A phenylalanine on a short helix, flanked by other hydrophobic side chains and ringed by acidic ones, marks this site on a bacterial 2-oxoglutarate dehydrogenase complex dehydrogenase E1 component-like protein. The binder is a 123-residue nanobody. All structures and outcomes here are computed predictions, so real binding may differ.

The target, possibly one domain of the full protein: MKVLSIIEPWATLIKEGKKVIETRSWKTSYRGELYIHASNKKIKRNDAHTSELLKLIPNVPMGYGNIICKCRLVDCVYMDQEFLDMIQKDKQEFLCGEYSLGRYAWILEDVEILEKPIPAKGHLNIWNYEVSE

The starting nanobody: QVQLQESGGGLVQAGGSLRLSCAASGQISRIRAMGWFRQAPGKEREFVALILRRGGSTYYADSVQGRFTISRDNAETTVYLQMNSLKPEDTAVYYCAAARIVASLRSKGRGYWGQGTQVTVSS

In silico complex, binder last:
């Protein structure tokens, strides 16, 4: 399983379909099935930005320490000025990521929530989770 | 798969009006935005207008603001571009575009595209 660790609430925003672009400073050539792991880093509930994000997922528990959903990584797009001009028109998506010149937008499709979250330790970058048979 | 079919292009005198239509079919439930781009001979494809499915917000290129109006039908399967006060510089092939992600509606984006309809504005 290919897995990406993301801190909350951004991992749960993906799971709930509120966020469909993961923003990163680095590009990837990987395409295909990608599992989302919610890291153990606790959210800052007294932060104004975090409060706005949480309004998009009211009463949804955080998935700390679990693989919570799977999706398809379908594209990795360089953030040039044209990209930034267009993404600003999508206010919800813009709120859910870090958008600036020279960063990369990882386009996610076909999010499926896992019925049973899979406990796992987070790792950097896209990492492999070994599935026992 | 999404299929887009434009109609309504043609030849018109400067100062005149045209109305373009774009009918979408296929797996349209995941489309979040539809819009129009245009490409004049020897130029890059440029943004004209878009409409968001949620909330119905509209956006226009500066060159068409106040002259063009984008709208949609109640079923949200057809998008229209009302073009008023047309100028010779509006002459181009007009492309309908649709995307699951608003940022994919770019000149080099990976959205769905129609075959285009020619608009010619004579002086």
């Amino acid at each position: 399983m290919k897995v990406l660790s993301i801190i909350e609430p951004w991992a749960t925003l993906i799971k709930e379909g509120k966020k469909v672009i993961e923003t990163r400073s680095w590009k990837t050539s990987y395409r295909g099935e990608l599992y989302i792991h919610a890291s153990n880093k606790k959210i800052k509930r007294n932060d104004a930005h975090t409060s706005e994000l949480l309004k998009l997922i009211p009463n949804v528990p955080m998935g700390y320490g679990n693989i919570i959903c799977k999706c398809r990584l379908v594209d990795c797009v360089y953030m040039d000025q044209e990209f930034l001009d267009m993404i600003q028109k999508d206010k919800q998506e813009f709120l859910c990521g870090e958008y600036s010149l020279g960063r990369y937008a990882w386009i996610l499709e076909d999010v499926e929530i896992l019925e049973k979250p899979i406990p796992a330790k987070g790792h950097l970058n896209i990492w492999n989770y070994e599935v026992s048979e | 798969q999404v299929q887009l079919q434009e109609s309504g292009g043609g030849l018109v005198q400067a100062g005149g009006s045209l109305r373009l239509s774009c009918a979408a079919s296929g797996q349209i439930s995941r489309i979040r935005a539809m819009g129009w781009f245009r490409q004049a001979p020897g130029k890059e494809r440029e943004f004209v207008a878009l409409i968001l499915r949620r909330g119905g917000s509209t956006y226009y290129a500066d060159s068409v603001q106040g002259r063009f109006t984008i709208s949609r039908d109640n079923a949200e399967t057809t998008v229209y571009l009302q073009m008023n006060s047309l100028k010779p510089e509006d002459t181009a092939v007009y492309y309908c575009a649709a995307a699951r992600i608003v940022a994919s509606l770019r000149s080099k984006g990976r959205g769905y595209w129609g075959q285009g309809t020619q608009v010619t504005v004579s002086s």

Numbering runs sequentially along each chain, without an antibody scheme. At the start, I101, V102 and A103 in the binder's CDR3 cover the target's F83 and neighbours such as I21, M86, I87 and I107. Around them, binder arginines R30, R32, R100 and R110 form salt bridges with target D110, E93, E109 and D75, respectively. Each trial is compared with the parent, meaning the best design so far.

Trial 1, R100K+A103Y, ranks far worse. In the parent, binder R100 pairs with target E109 and hydrogen-bonds to the backbone of target L108, while binder A103 rests against target F83 and I87. The variant cannot be placed reliably. Lysine may fail to reproduce arginine's bonds, or tyrosine may be too bulky, but the two effects cannot be separated.

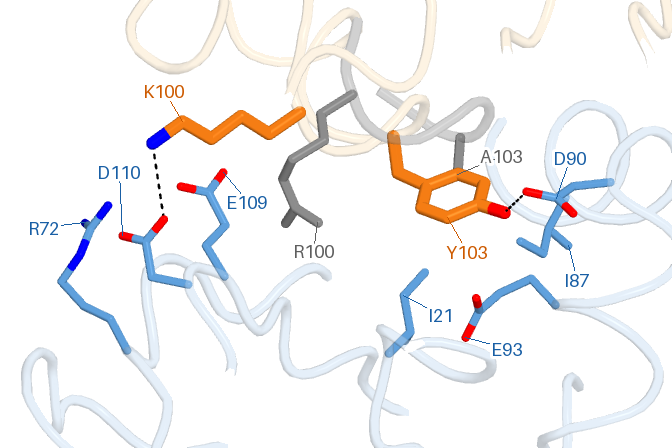
R100K+A103Y, with old side chains gray, new ones orange and target residues blue, including I87, E109 and D110. Dashes in these pictures mark polar contacts in a single prediction; the discussion ignores those that don't recur across predictions.

Trial 2 is V102I, and predicted affinity is about the same. Binder V102 touches target M86 and D90, and isoleucine's extra carbon also reaches I87 and K89. Elsewhere, binder R30 gains a salt bridge to target E109, while binder R54 loses its hydrogen bond to target Q92. Such gains and losses may cancel, and the parent stays.

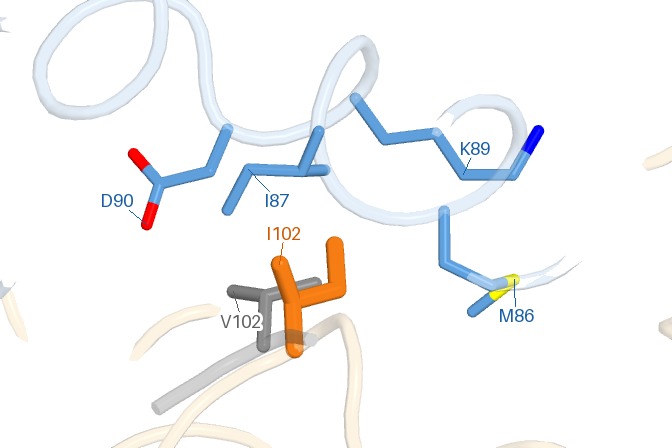
V102I beside target M86, I87, K89 and D90.

R110Y, in trial 3, is predicted to diminish binding sharply. Binder R110 lies against target D75 and forms a salt bridge with it, whereas the tyrosine variant has no dependable binding pose. A neutral ring cannot replace that charge pairing, which is the likely cause.

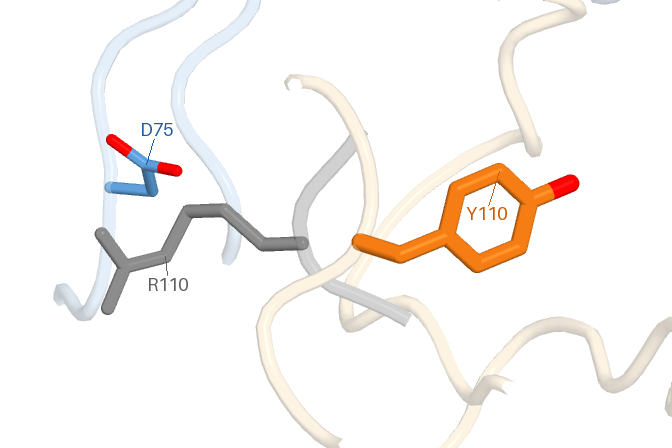
R110Y beside target D75.

Trial 4 combines G55D+V102I and ranks better, making it the new parent. Binder I102 makes the same contacts as in trial 2, so the difference points to G55D, at least alongside I102. Yet neither glycine nor aspartate at this CDR2 position keeps contact with the target, and the contacts do not explain the gain. An effect on loop shape is one possibility.

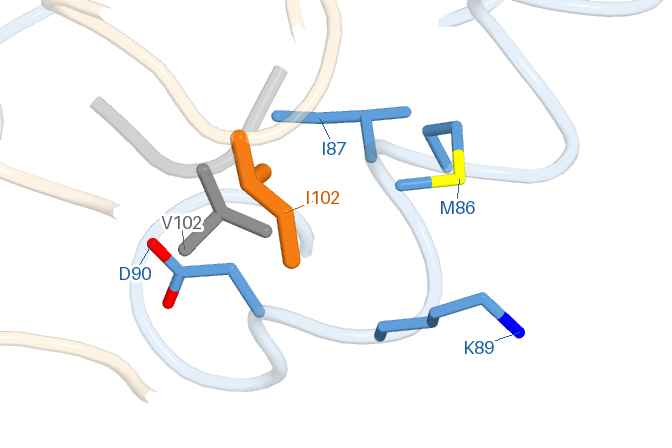
V102I with target M86, I87, K89 and D90.

With R54T in trial 5, predicted affinity is lower. In the current parent, R54 of CDR2 forms a salt bridge with target D90 and leans on Q92. Threonine makes no lasting contact, presumably because it is too short and lacks the charge. Binder L52 also loses its contact with target D90.

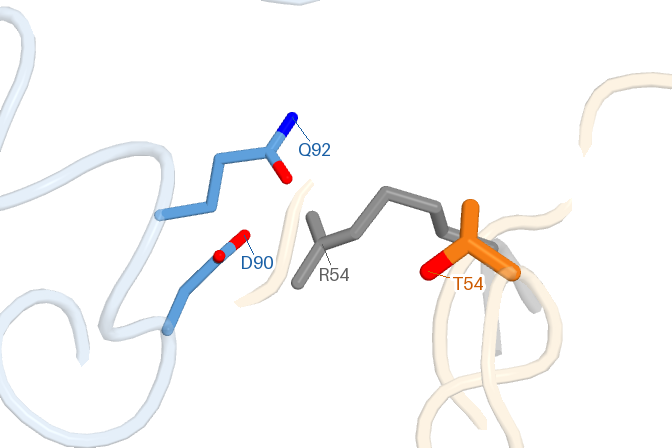
R54T near target D90 and Q92.

Trial 6 tries R110Y on the current parent and ranks far worse. The edit again removes the charged partner of target D75, and no reliable complex emerges. Carrying G55D+V102I evidently does not make that arginine dispensable.

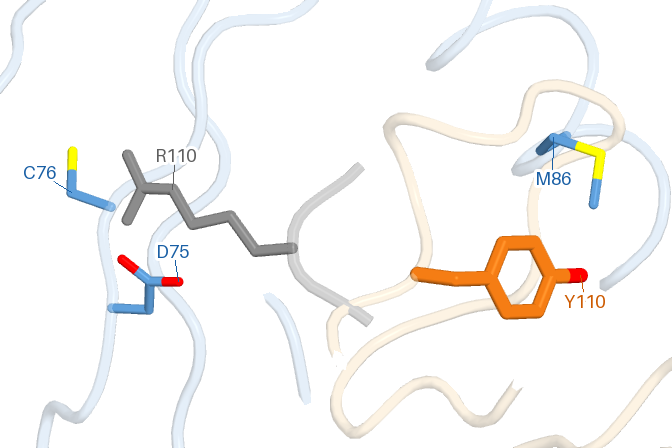
R110Y laid onto the parent's pose, with target D75, C76 and M86.

In trial 7, R54T+R110Y is predicted to be very harmful. The binder gives up the arginines that pair with target D90 and D75, and its placement becomes uncertain. Each edit ranks worse alone, and R110Y by itself is enough for a large drop.

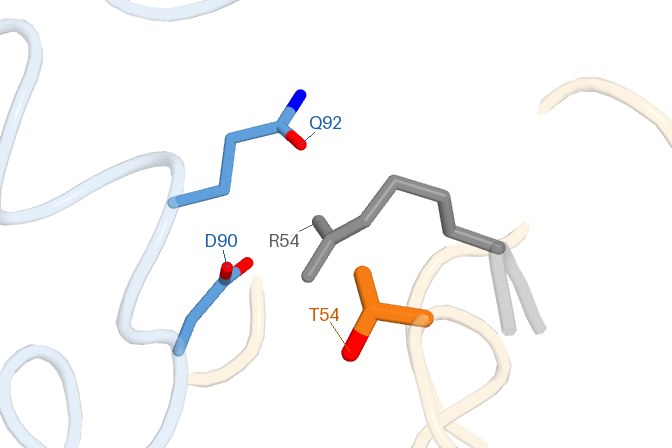
The R54T edit, with target D90 and Q92.

Trial 8, A103I, is predicted to be harmless but no better, so it is not kept. Binder I103 touches target F83 and I87, just as alanine does. Elsewhere, CDR3 gains some contacts while CDR1 loses some. The position appears to have room for a larger aliphatic side chain without rewarding it.

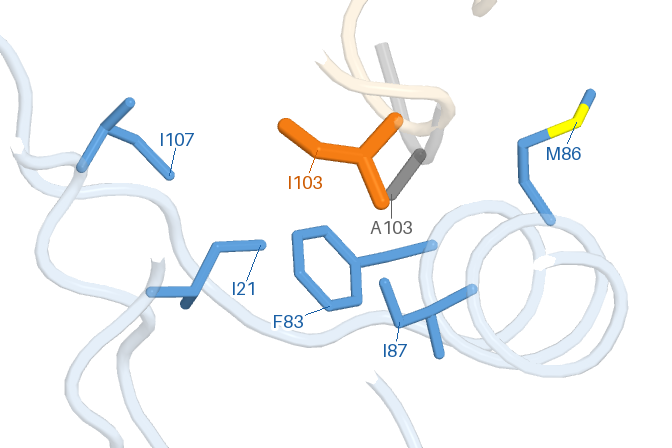
A103I among target I21, F83, M86, I87 and I107.

Trial 9 makes the edit I101V, which ranks worse. Binder I101 spans target I21, F83 and I107. Valine, one carbon smaller, keeps I21 and I107 but no longer reaches F83, and some CDR1 and CDR2 contacts go too. This hydrophobic patch seems to need isoleucine's full length.

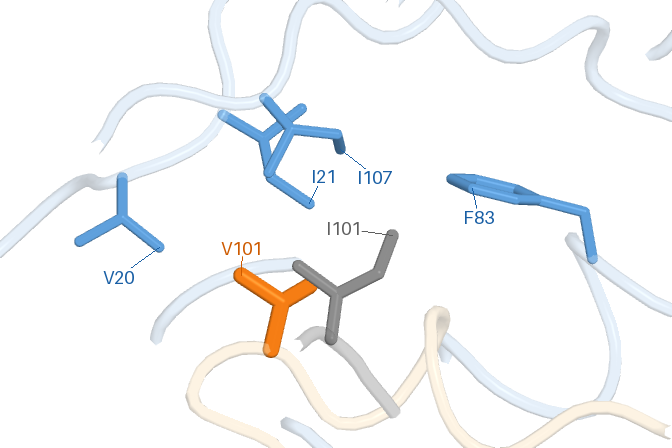
I101V with target V20, I21, F83 and I107.

For A103I+R110Y in trial 10, predicted affinity is much lower. The parent uses these positions to contact target F83, I87 and D75, but the variant's pose is too uncertain to interpret. Since A103I alone is tolerated, losing the salt bridge to target D75 is the likely cause.

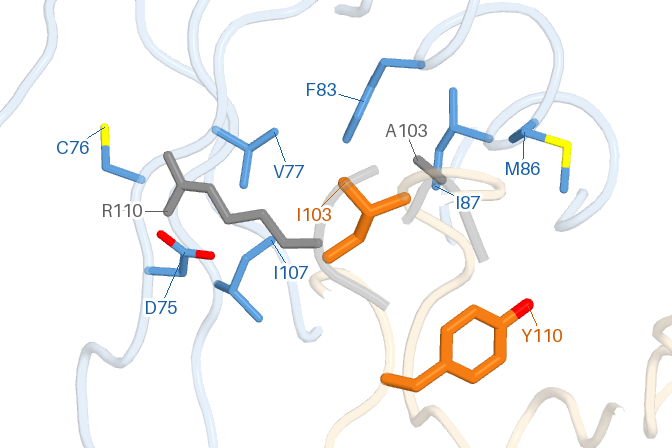
A103I+R110Y with target residues including D75, V77, F83 and I87.

Trial 11, I101P+S107G, is predicted to diminish binding greatly. In the parent, binder I101 fills the hydrophobic patch and binder S107 hydrogen-bonds to target E82. The variant gives no trustworthy pose. Proline restricts the backbone and has less reach, while glycine loses the hydroxyl and adds flexibility, so either or both could upset CDR3.

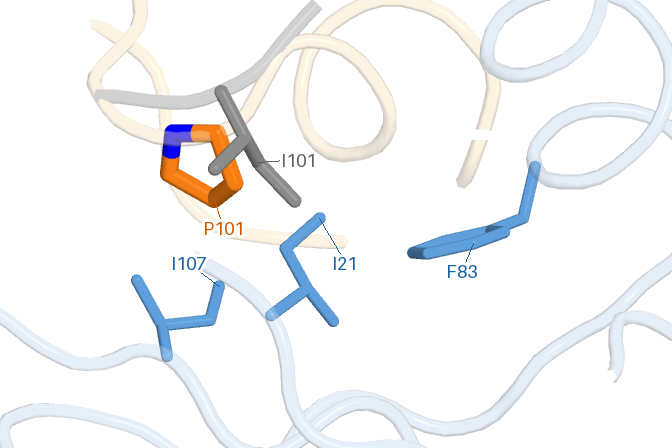
I101P laid onto the parent's pose, with target I21, F83 and I107.

Next comes L50D in trial 12, which ranks far worse. L50 of CDR2 only grazes target M86 and K89, so lost contacts hardly explain why the variant cannot be placed with confidence. A charge in a partly buried spot may be costly, or the leucine may support the binder's own loops.

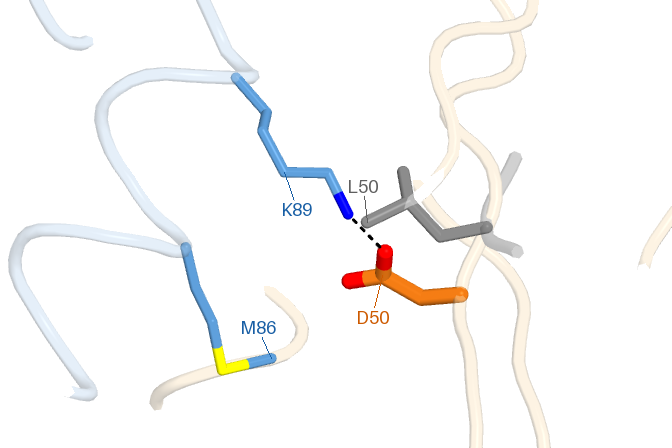
L50D near target M86 and K89.

Trial 13 brings R110W, predicted to be very harmful. Tryptophan offers a broad ring and a hydrogen-bond donor, but no positive charge for target D75, and the binder has no well-defined position. Both aromatic replacements fit a need for the salt bridge, although their shape could also be at fault.

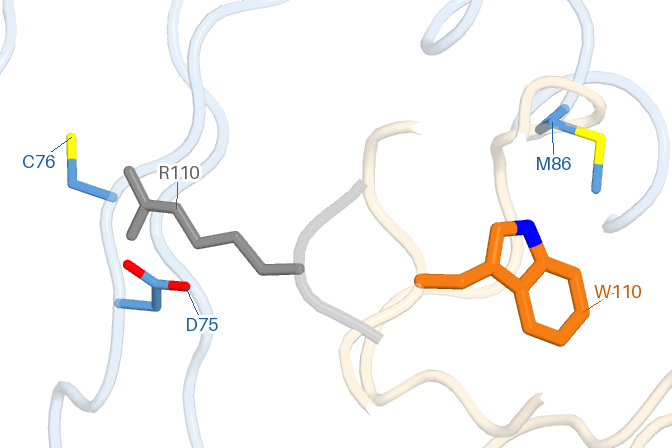
R110W laid onto the parent's pose, with target D75, C76 and M86.

L52I+R110Y, in trial 14, ranks far worse. Binder L52 rests on target D90 in the parent, and binder R110 pairs with target D75. The variant yields no reliable contacts to compare. Because R110Y alone gives a large drop, this says little about isoleucine at binder position 52.

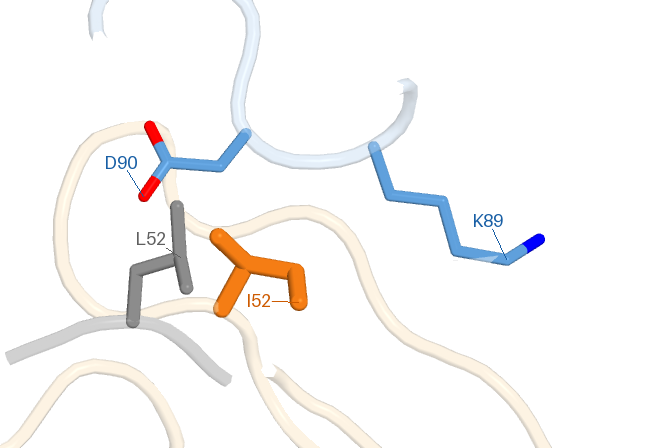
L52I beside target K89 and D90.

Trial 15, G109D, is predicted to boost binding greatly and is kept. Neither glycine nor aspartate at this CDR3 position holds a contact with the target, but the neighbours change. Binder R110 adds a hydrogen bond to the backbone of target C76 and settles against V77, and binder L105 meets target M86. Meanwhile, binder R106 lets go of target D80, E82 and F83. Replacing a flexible glycine may favor a loop shape that seats R110 more closely on the target's strand.

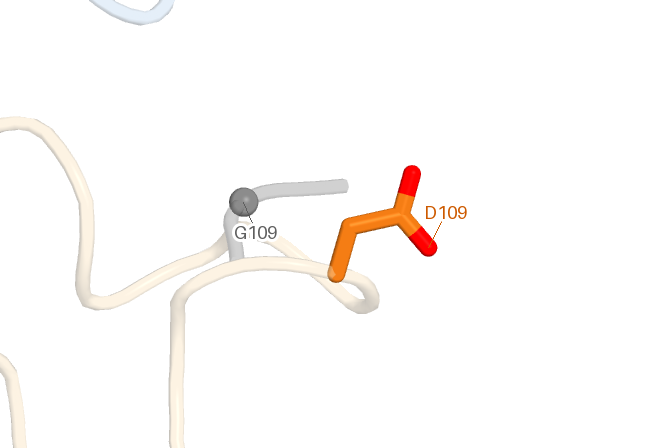
G109D, with the parent laid onto the variant's pose and no target residue close enough to draw.

The best design overall carries G55D+V102I+G109D. It ranks far better than the start, and its interface is predicted with confidence.

Its sequence: QVQLQESGGGLVQAGGSLRLSCAASGQISRIRAMGWFRQAPGKEREFVALILRRDGSTYYADSVQGRFTISRDNAETTVYLQMNSLKPEDTAVYYCAAARIIASLRSKDRGYWGQGTQVTVSS

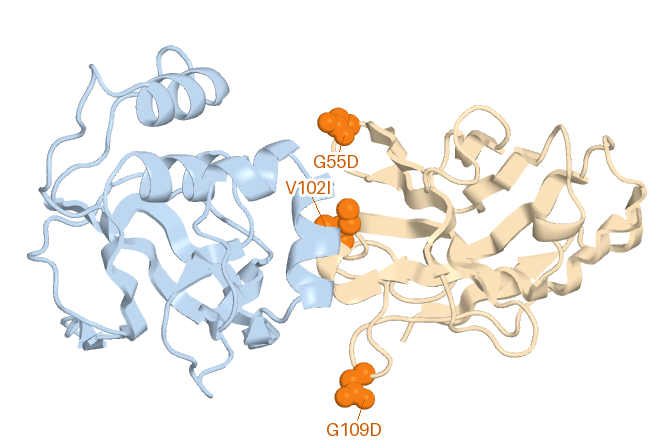
The whole final complex, with the target pale blue, the binder pale orange and the side chains that differ from the start as orange spheres.

For this target, the predictions favor a hydrophobic CDR3 centre surrounded by arginines that meet the acidic rim. Binder position 101 prefers isoleucine to valine for spanning target I21, F83 and I107. Position 102 accepts valine or isoleucine against the target's helix, and 103 accepts alanine or isoleucine. Among the charged contacts, binder R110 with target D75 has the strongest support, followed by binder R54 with target D90. Aspartate is favored over glycine at binder positions 55 and 109, probably through indirect effects on the loops.

The predictions argue against aromatic residues at binder position 110, threonine at 54 and aspartate at 50. R100K+A103Y and I101P+S107G are also disfavored, though only as pairs, since their individual effects are unknown.